Minibinder variants against an ASCH domain-containing protein

Target, an ASCH domain-containing protein: MILFKPHHVDMIKAGAKTQTRRVWKRPRAKIGSVHKVKTELLSPNYHCLIRIVDVHQERLGDISVADVWAEGYQTLDEYAEVWASINGVWDPDQLVYVVSFEVVR

Starting minibinder: SQEEEERRREELEDQLHNIIEYIQLKIVHLREMLREDPHDQRIQRILAAAKRRLAAAQRTFAAGEIPAMEELIPVLIDFVRILPRY

The predicted pose of the binder on its target:
Amino acid sequence: MILFKPHHVDMIKAGAKTQTRRVWKRPRAKIGSVHKVKTELLSPNYHCLIRIVDVHQERLGDISVADVWAEGYQTLDEYAEVWASINGVWDPDQLVYVVSFEVVR
Amino acid sequence: SQEEEERRREELEDQLHNIIEYIQLKIVHLREMLREDPHDQRIQRILAAAKRRLAAAQRTFAAGEIPAMEELIPVLIDFVRILPRY
């Protein structure tokens, strides 16, 4: 399972969000694996299923314009604000896993 | 067995990543609640405690160690008690 804020779930279901960036010690998603999209940790309920199509690492600040769109935002400033609200600070040197996915149903 | 111990360590790290990510999302939710009711002292205290515990866990991960899960459990209990119901 992968946790998302409710607004991101709406974007995923609409096809507007196809990437998520995560601070992990190791890749926690494998290409081809299917994950439940959830907003609550302990609930068995999930909103949709996603299949992982790519996983790689990059510096947070290396995000491209195309990747900002894949995160569900139109500008880097919009995305950076949301990132900081969830993760505390925009550190462009922070290594992240970039997880690309598609909705299964 | 060294392979079994490594697997258990990876499973613990995965559980901690899930808990940390959940706490991050609930902090966003608590801030939204506090914006609507800025003087709610219960929300203020729970938010401050969650931020402190999260920052400590993240520092432990950054140092290459595994945070103690029991240090995060009180944060999860607070969330169950304060966040809106179903």
């Amino acid at each position: 399972m992968i946790l998302f804020k409710p607004h991101h779930v709406d974007m995923i279901k609409a096809g507007a969000k196809t990437q998520t960036r995560r601070v992990w010690k190791r890749p926690r998603a494998k290409i081809g694996s299917v994950h439940k999209v959830k907003t609550e940790l302990l609930s068995p309920n999930y909103h949709c299923l996603i299949r992982i199509v790519d996983v790689h690492q990059e510096r947070l600040g290396d995000i491209s314009v195309a990747d900002v769109w894949a995160e569900g935002y139109q500008t880097l400033d919009e995305y950076a604000e949301v990132w900081a609200s969830i993760n505390g600070v925009w550190d462009p040197d922070q290594l992240v896993y970039v997880v690309s996915f598609e909705v299964v149903r | 067995s060294q392979e079994e111990e490594e697997r258990r360590r990876e499973e613990l790290e995965d559980q901690l990543h899930n808990i940390i990510e959940y706490i991050q999302l609930k902090i966003v939710h608590l801030r939204e609640m506090l914006r609507e009711d800025p003087h709610d002292q219960r929300i203020q205290r729970i938010l401050a405690a969650a931020k402190r515990r999260l920052a400590a866990a993240q520092r432990t991960f950054a140092a290459g160690e595994i945070p103690a899960m029991e240090e995060l459990i009180p944060v999860l209990i607070d969330f169950v008690r304060i966040l809106p119901r179903y």

All structures and binding changes here are computed predictions, not laboratory measurements.

Variant 1. Asp14Asn/Glu21Asp alters the binder's first helix, where Asp14 forms a salt bridge with target Arg28, and Glu21 pairs with target Arg22 and hydrogen-bonds to Trp24. The mutations are predicted to impair binding severely. Asn14 keeps only a hydrogen bond to Arg28, while Asp21 pairs with both arginines but misses Trp24. Lost charge and shorter reach may both contribute.

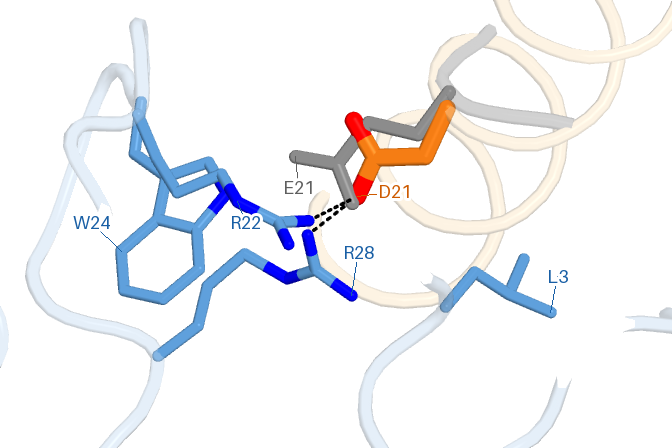
Glu21Asp, with the old side chain gray, the new one orange, and target Leu3, Arg22, Trp24 and Arg28 blue. The close-ups each come from a single predicted structure, whose polar contacts are dashed; the text counts only contacts that most of the models share.

Variant 2. Ile19Val/Leu25Glu changes an isoleucine that grazes target Leu41 and a leucine that rests against target Leu3, Phe4 and Lys5. The variant comes out far behind in the prediction. It has no reliable pose, but a carboxylate probably suits this largely nonpolar patch poorly.

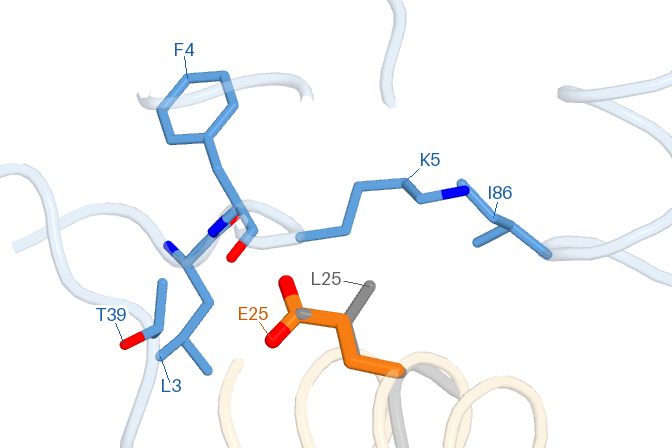
Leu25Glu laid onto the parent's pose, near target Leu3, Phe4 and Lys5.

Variant 3. Asn18Trp/Val28Thr replaces Asn18, which touches target Met1 and hydrogen-bonds to Arg28, and Val28, which contacts target Ile86. The modelled interaction gets much weaker. Trp18 lies against Met1 and Arg28 without the hydrogen bond, and binder Asp14 loses some of its hold on Arg28, suggesting crowding. Thr28 still meets Ile86, though its hydroxyl may be unwelcome there.

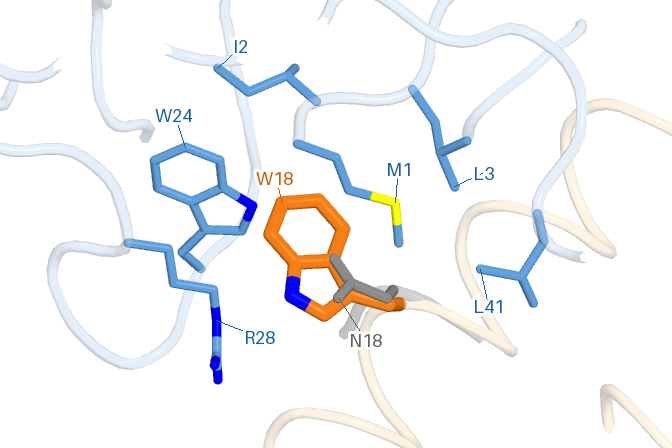
Asn18Trp among target Met1, Leu3, Trp24, Arg28 and Leu41.

Variant 4. Leu25Lys/Val28Ala changes the binder's nonpolar contacts with target Leu3, Phe4, Lys5 and Ile86. This variant is far inferior by the score. The model cannot place it with confidence. Both charges have now fared badly at position 25, consistent with a need for hydrophobic packing, although the smaller Ala28 may share the blame.

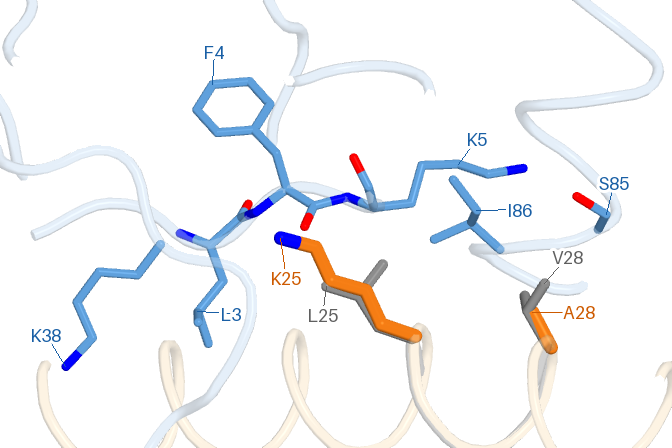
Leu25Lys/Val28Ala laid onto the parent's pose, near target Leu3, Phe4, Lys5 and Ile86.

Variant 5. In Tyr22Phe/Gln24Glu, the original tyrosine sits against target Leu3, Glu40 and Leu41 and hydrogen-bonds to Glu40, while the glutamine brushes target Ile86 and Asn87. The pair is predicted to diminish binding sharply. No dependable pose emerges. Phenylalanine lacks the hydroxyl that bonds to Glu40, a plausible cost that cannot be separated from the new charge at 24.

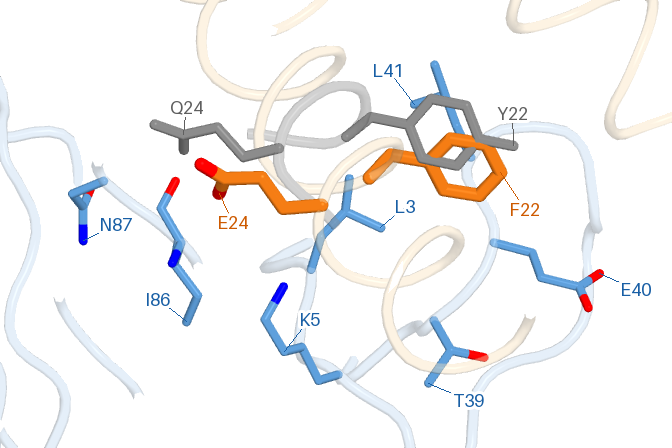
Tyr22Phe/Gln24Glu with target Leu3, Glu40, Leu41, Ile86 and Asn87.

Variant 6. Gln24Arg/Arg31Ala changes the same glutamine beside target Ile86 and Asn87, plus an arginine that hydrogen-bonds to the backbone of target Ser85. The prediction puts it well behind the parent sequence. Arg24 remains peripheral, Ala31 makes no lasting contact, and binder Glu13 loses its salt bridge to target Arg26. Either the missing bond or a charge at 24 could be responsible.

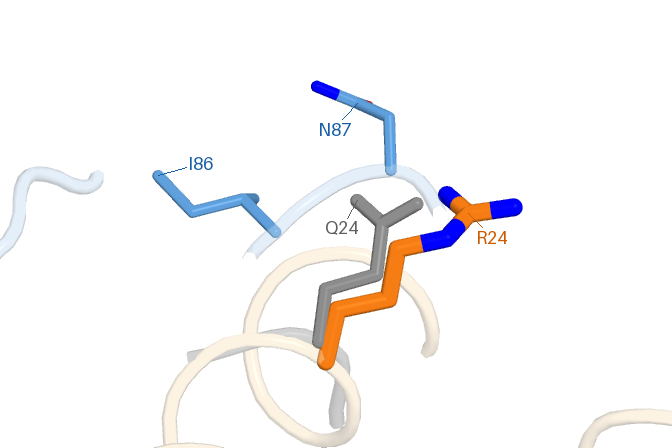
Gln24Arg beside target Ile86 and Asn87.

Variant 7. Glu13Gln/Asp14Gln neutralizes two binder acids, the first paired with target Lys25 and Arg26 and the second with target Arg28. Modelled binding becomes much weaker, and the pose is uncertain. Amides can hydrogen-bond but cannot form salt bridges, so this basic target loop probably needs negative charge opposite it.

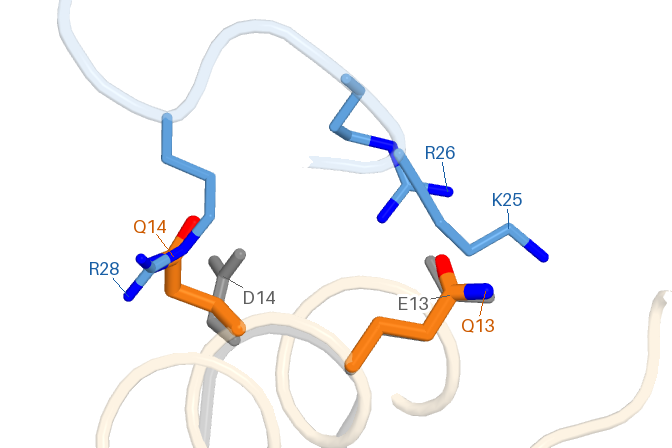
Glu13Gln/Asp14Gln laid onto the parent's pose, facing target Lys25, Arg26 and Arg28.

Variant 8. Asn18Gln/Leu25Tyr enlarges the binder residue beside target Met1 and Arg28 and the one on target Leu3, Phe4 and Lys5. The variant is inferior by the score. Tyr25 keeps the leucine's contacts, reaches Ile86 and hydrogen-bonds to Arg22 and the Leu3 backbone. However, Gln18 gives up the bond to Arg28, and binder His17 loses target Trp24 and Lys25. Those losses may outweigh the gains.

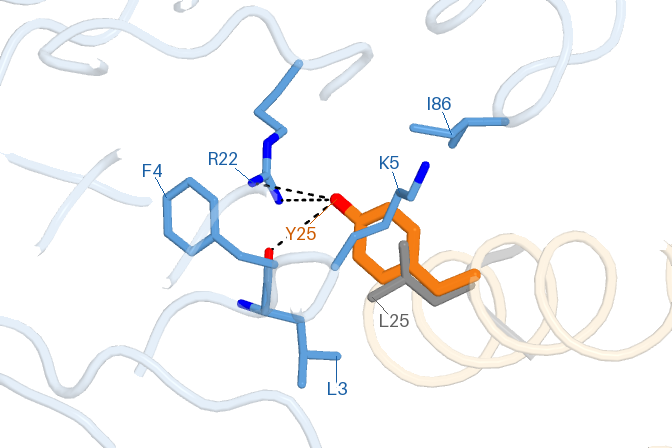
Leu25Tyr with target Leu3, Phe4, Lys5, Arg22 and Ile86.

Variant 9. His17Gln/Gln44Leu replaces a histidine that lies against target Trp24 and Arg28 and hydrogen-bonds to the Lys25 backbone, along with a second-helix glutamine that has no stable target contact. The mutations are predicted to improve binding, and this becomes the parent sequence. Gln17 keeps the packing without the hydrogen bond, binder Glu21 gains a salt bridge to Arg28, and Leu44 stays off the interface. Flexible glutamine may accommodate Arg28 better, or leucine may stabilize the helix, but neither is tested alone.

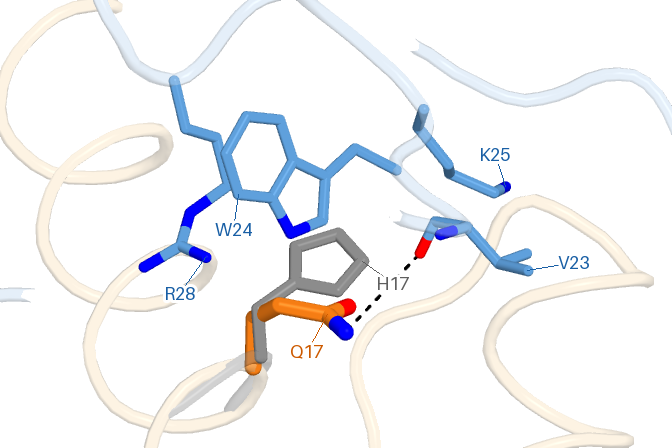
His17Gln with target Val23, Trp24, Lys25 and Arg28.

Variant 10. Asn18Asp/Ala49Gly changes the asparagine contacting target Met1 and Arg28 and a second-helix alanine away from the target. Predicted binding is essentially unchanged, so the parent sequence stays. Asp18 retains Met1 and forms a salt bridge with Arg28, while binder Glu13 loses its bridge to target Arg26. Position 18 appears to accept either short polar side chain.

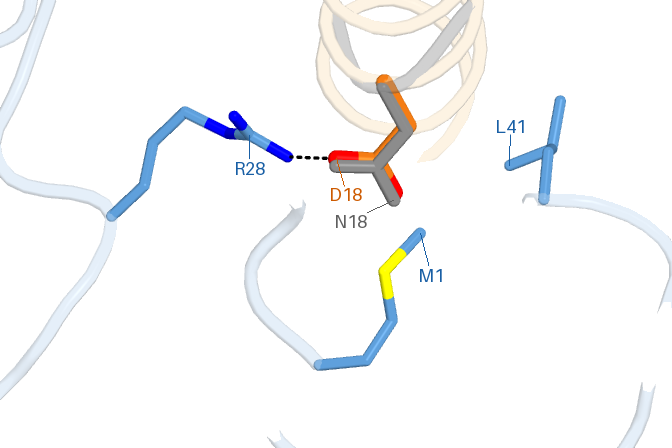
Asn18Asp with target Met1, Arg28 and Leu41.

Variant 11. Arg85Lys/Tyr86Phe alters the binder's C-terminal tail, where Arg85 has no persistent target contact and Tyr86 only skims target Glu40. This pair is predicted to boost binding greatly and is carried forward as the parent sequence. Lys85 now rests on Glu40, and Phe86 packs against target Pro6 and Thr39 while making a backbone hydrogen bond with Glu40. Binder Gln24, Val28 and Ile77 also gain packing on target Ile86, Ser85 and Leu42, respectively. Removing the hydroxyl may let the ring settle and dock the tail, though lysine could contribute too.

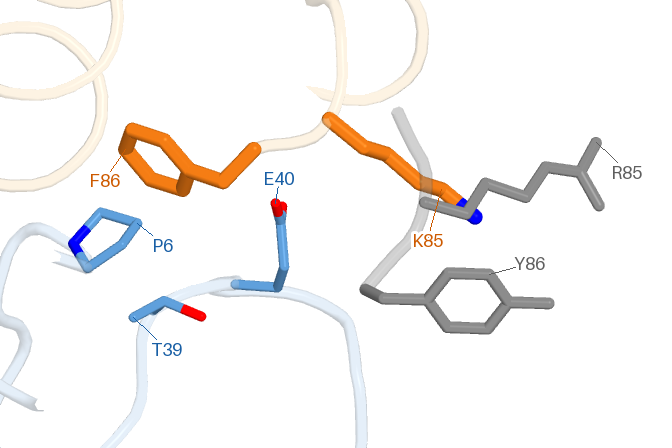
Arg85Lys/Tyr86Phe with the old binder laid onto the new pose, beside target Pro6, Thr39 and Glu40.

Variant 12. Glu10Asp/Asn18Gln shortens a glutamate that has packing and a backbone hydrogen bond with target Arg26, and lengthens the asparagine at target Met1 and Arg28. The modelled interaction weakens substantially. Asp10 keeps its contacts and adds a salt bridge, but Gln18 only grazes its neighbors, and binder Asp14 loses both its salt bridge and its backbone bond to Arg28. As in variant 8, the longer amide seems to fit poorly.

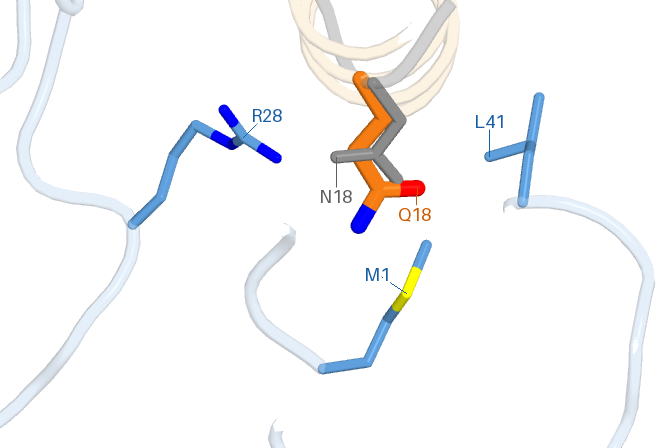
Asn18Gln with target Met1, Arg28 and Leu41.

Variant 13. Phe61Trp/Val80Phe enlarges second-helix Phe61, which has packing and a backbone hydrogen bond with target Lys25, and third-helix Val80, which touches target Leu42. The variant comes out behind in the prediction. Trp61 keeps only the packing, Phe80 makes no steady target contact, and binder Ile77 and Arg81 both leave Leu42. The bulky ring at 80 may push the third helix away.

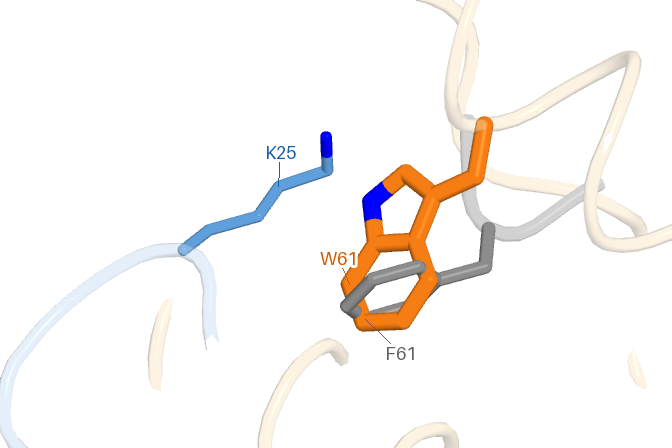
Phe61Trp beside target Lys25.

Variant 14. Phe61Asn/Arg81Glu removes the ring on target Lys25 and reverses the charge of a binder residue touching target Leu42. The prediction is about level with the parent sequence, which is retained. Asn61 preserves the backbone hydrogen bond without the packing, and Glu81 still contacts Leu42. Binder Gln17 gains a bond to the target Val23 backbone, and Val80 reaches target Leu41. Neither the ring nor the positive charge appears essential.

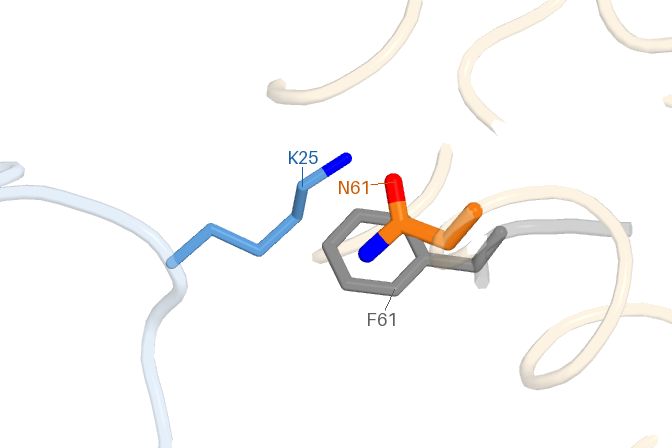
Phe61Asn beside target Lys25.

Variant 15. Glu13Tyr/Val80Phe replaces the acid paired with target Lys25 and Arg26 and the valine on target Leu42. The mutations are predicted to impair binding. Tyr13 trades the salt bridges for packing along Lys25, Arg26 and Arg28 and a bond to the Lys25 backbone. Phe80 touches Leu42 this time, but binder Ile77 and Arg81 again lose it, and Lys85 leaves target Glu40. The recurrence points to crowding by Phe80, possibly compounded by the lost charge.

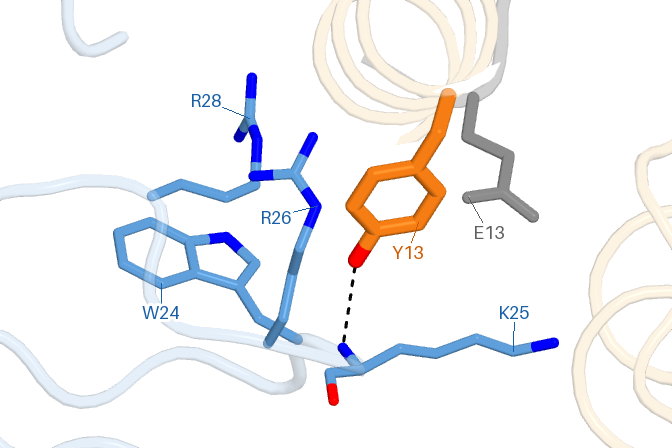
Glu13Tyr with target Trp24, Lys25, Arg26 and Arg28.

Variant 16. Glu10Asp/Ile77Leu makes conservative changes to the binder residues on target Arg26 and Leu42, respectively. Modelled binding hardly moves, and the parent sequence stands. Asp10 again adds a salt bridge to Arg26, while Leu77 only brushes Leu41 and Leu42. Small effects may cancel, but tolerance of Asp10 here suggests that Gln18 drove the decline in variant 12.

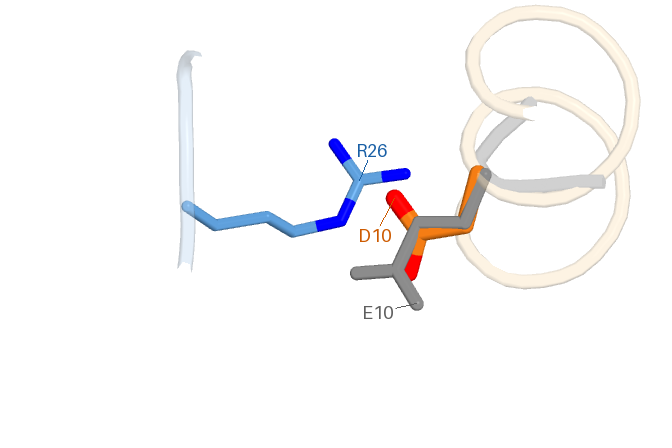
Glu10Asp beside target Arg26.

The best design is variant 11, which carries His17Gln/Gln44Leu/Arg85Lys/Tyr86Phe. It has a confidently modelled interface and is far superior to the starting design by the score.

Final sequence: SQEEEERRREELEDQLQNIIEYIQLKIVHLREMLREDPHDQRILRILAAAKRRLAAAQRTFAAGEIPAMEELIPVLIDFVRILPKF

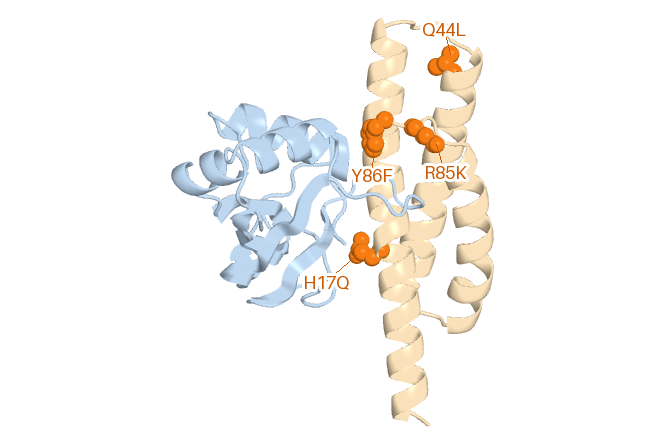
The final complex, with the target pale blue, the binder pale orange and the side chains that differ from the start as orange spheres.

The predictions favor a first helix that presents acids to the target's basic residues: binder Glu13 and Asp14 toward Lys25, Arg26 and Arg28, and Glu21 toward Arg22 and Trp24. Position 10 accepts either acid. Between these, they favor Gln17 against target Trp24 and a short asparagine or aspartate at 18 to engage Arg28. Farther along, binder Tyr22 and Lys26 bond to target Glu40, while nonpolar Leu25 and Val28 cover target Leu3, Phe4 and Ile86, with neutral Gln24 alongside.

Beyond that helix, the predictions favor aliphatic side chains at binder positions 77 and 80 against target Leu42, and a Lys85/Phe86 tail on target Pro6, Thr39 and Glu40. Binder positions 61 and 81 appear more permissive. The changes to avoid are neutralizing the acids at 13 and 14, placing charge at 24 or 25, removing the Tyr22 hydroxyl, and adding bulk at 18 or 80. Because every variant pairs two mutations, these preferences are inferences, best supported where a pattern recurs.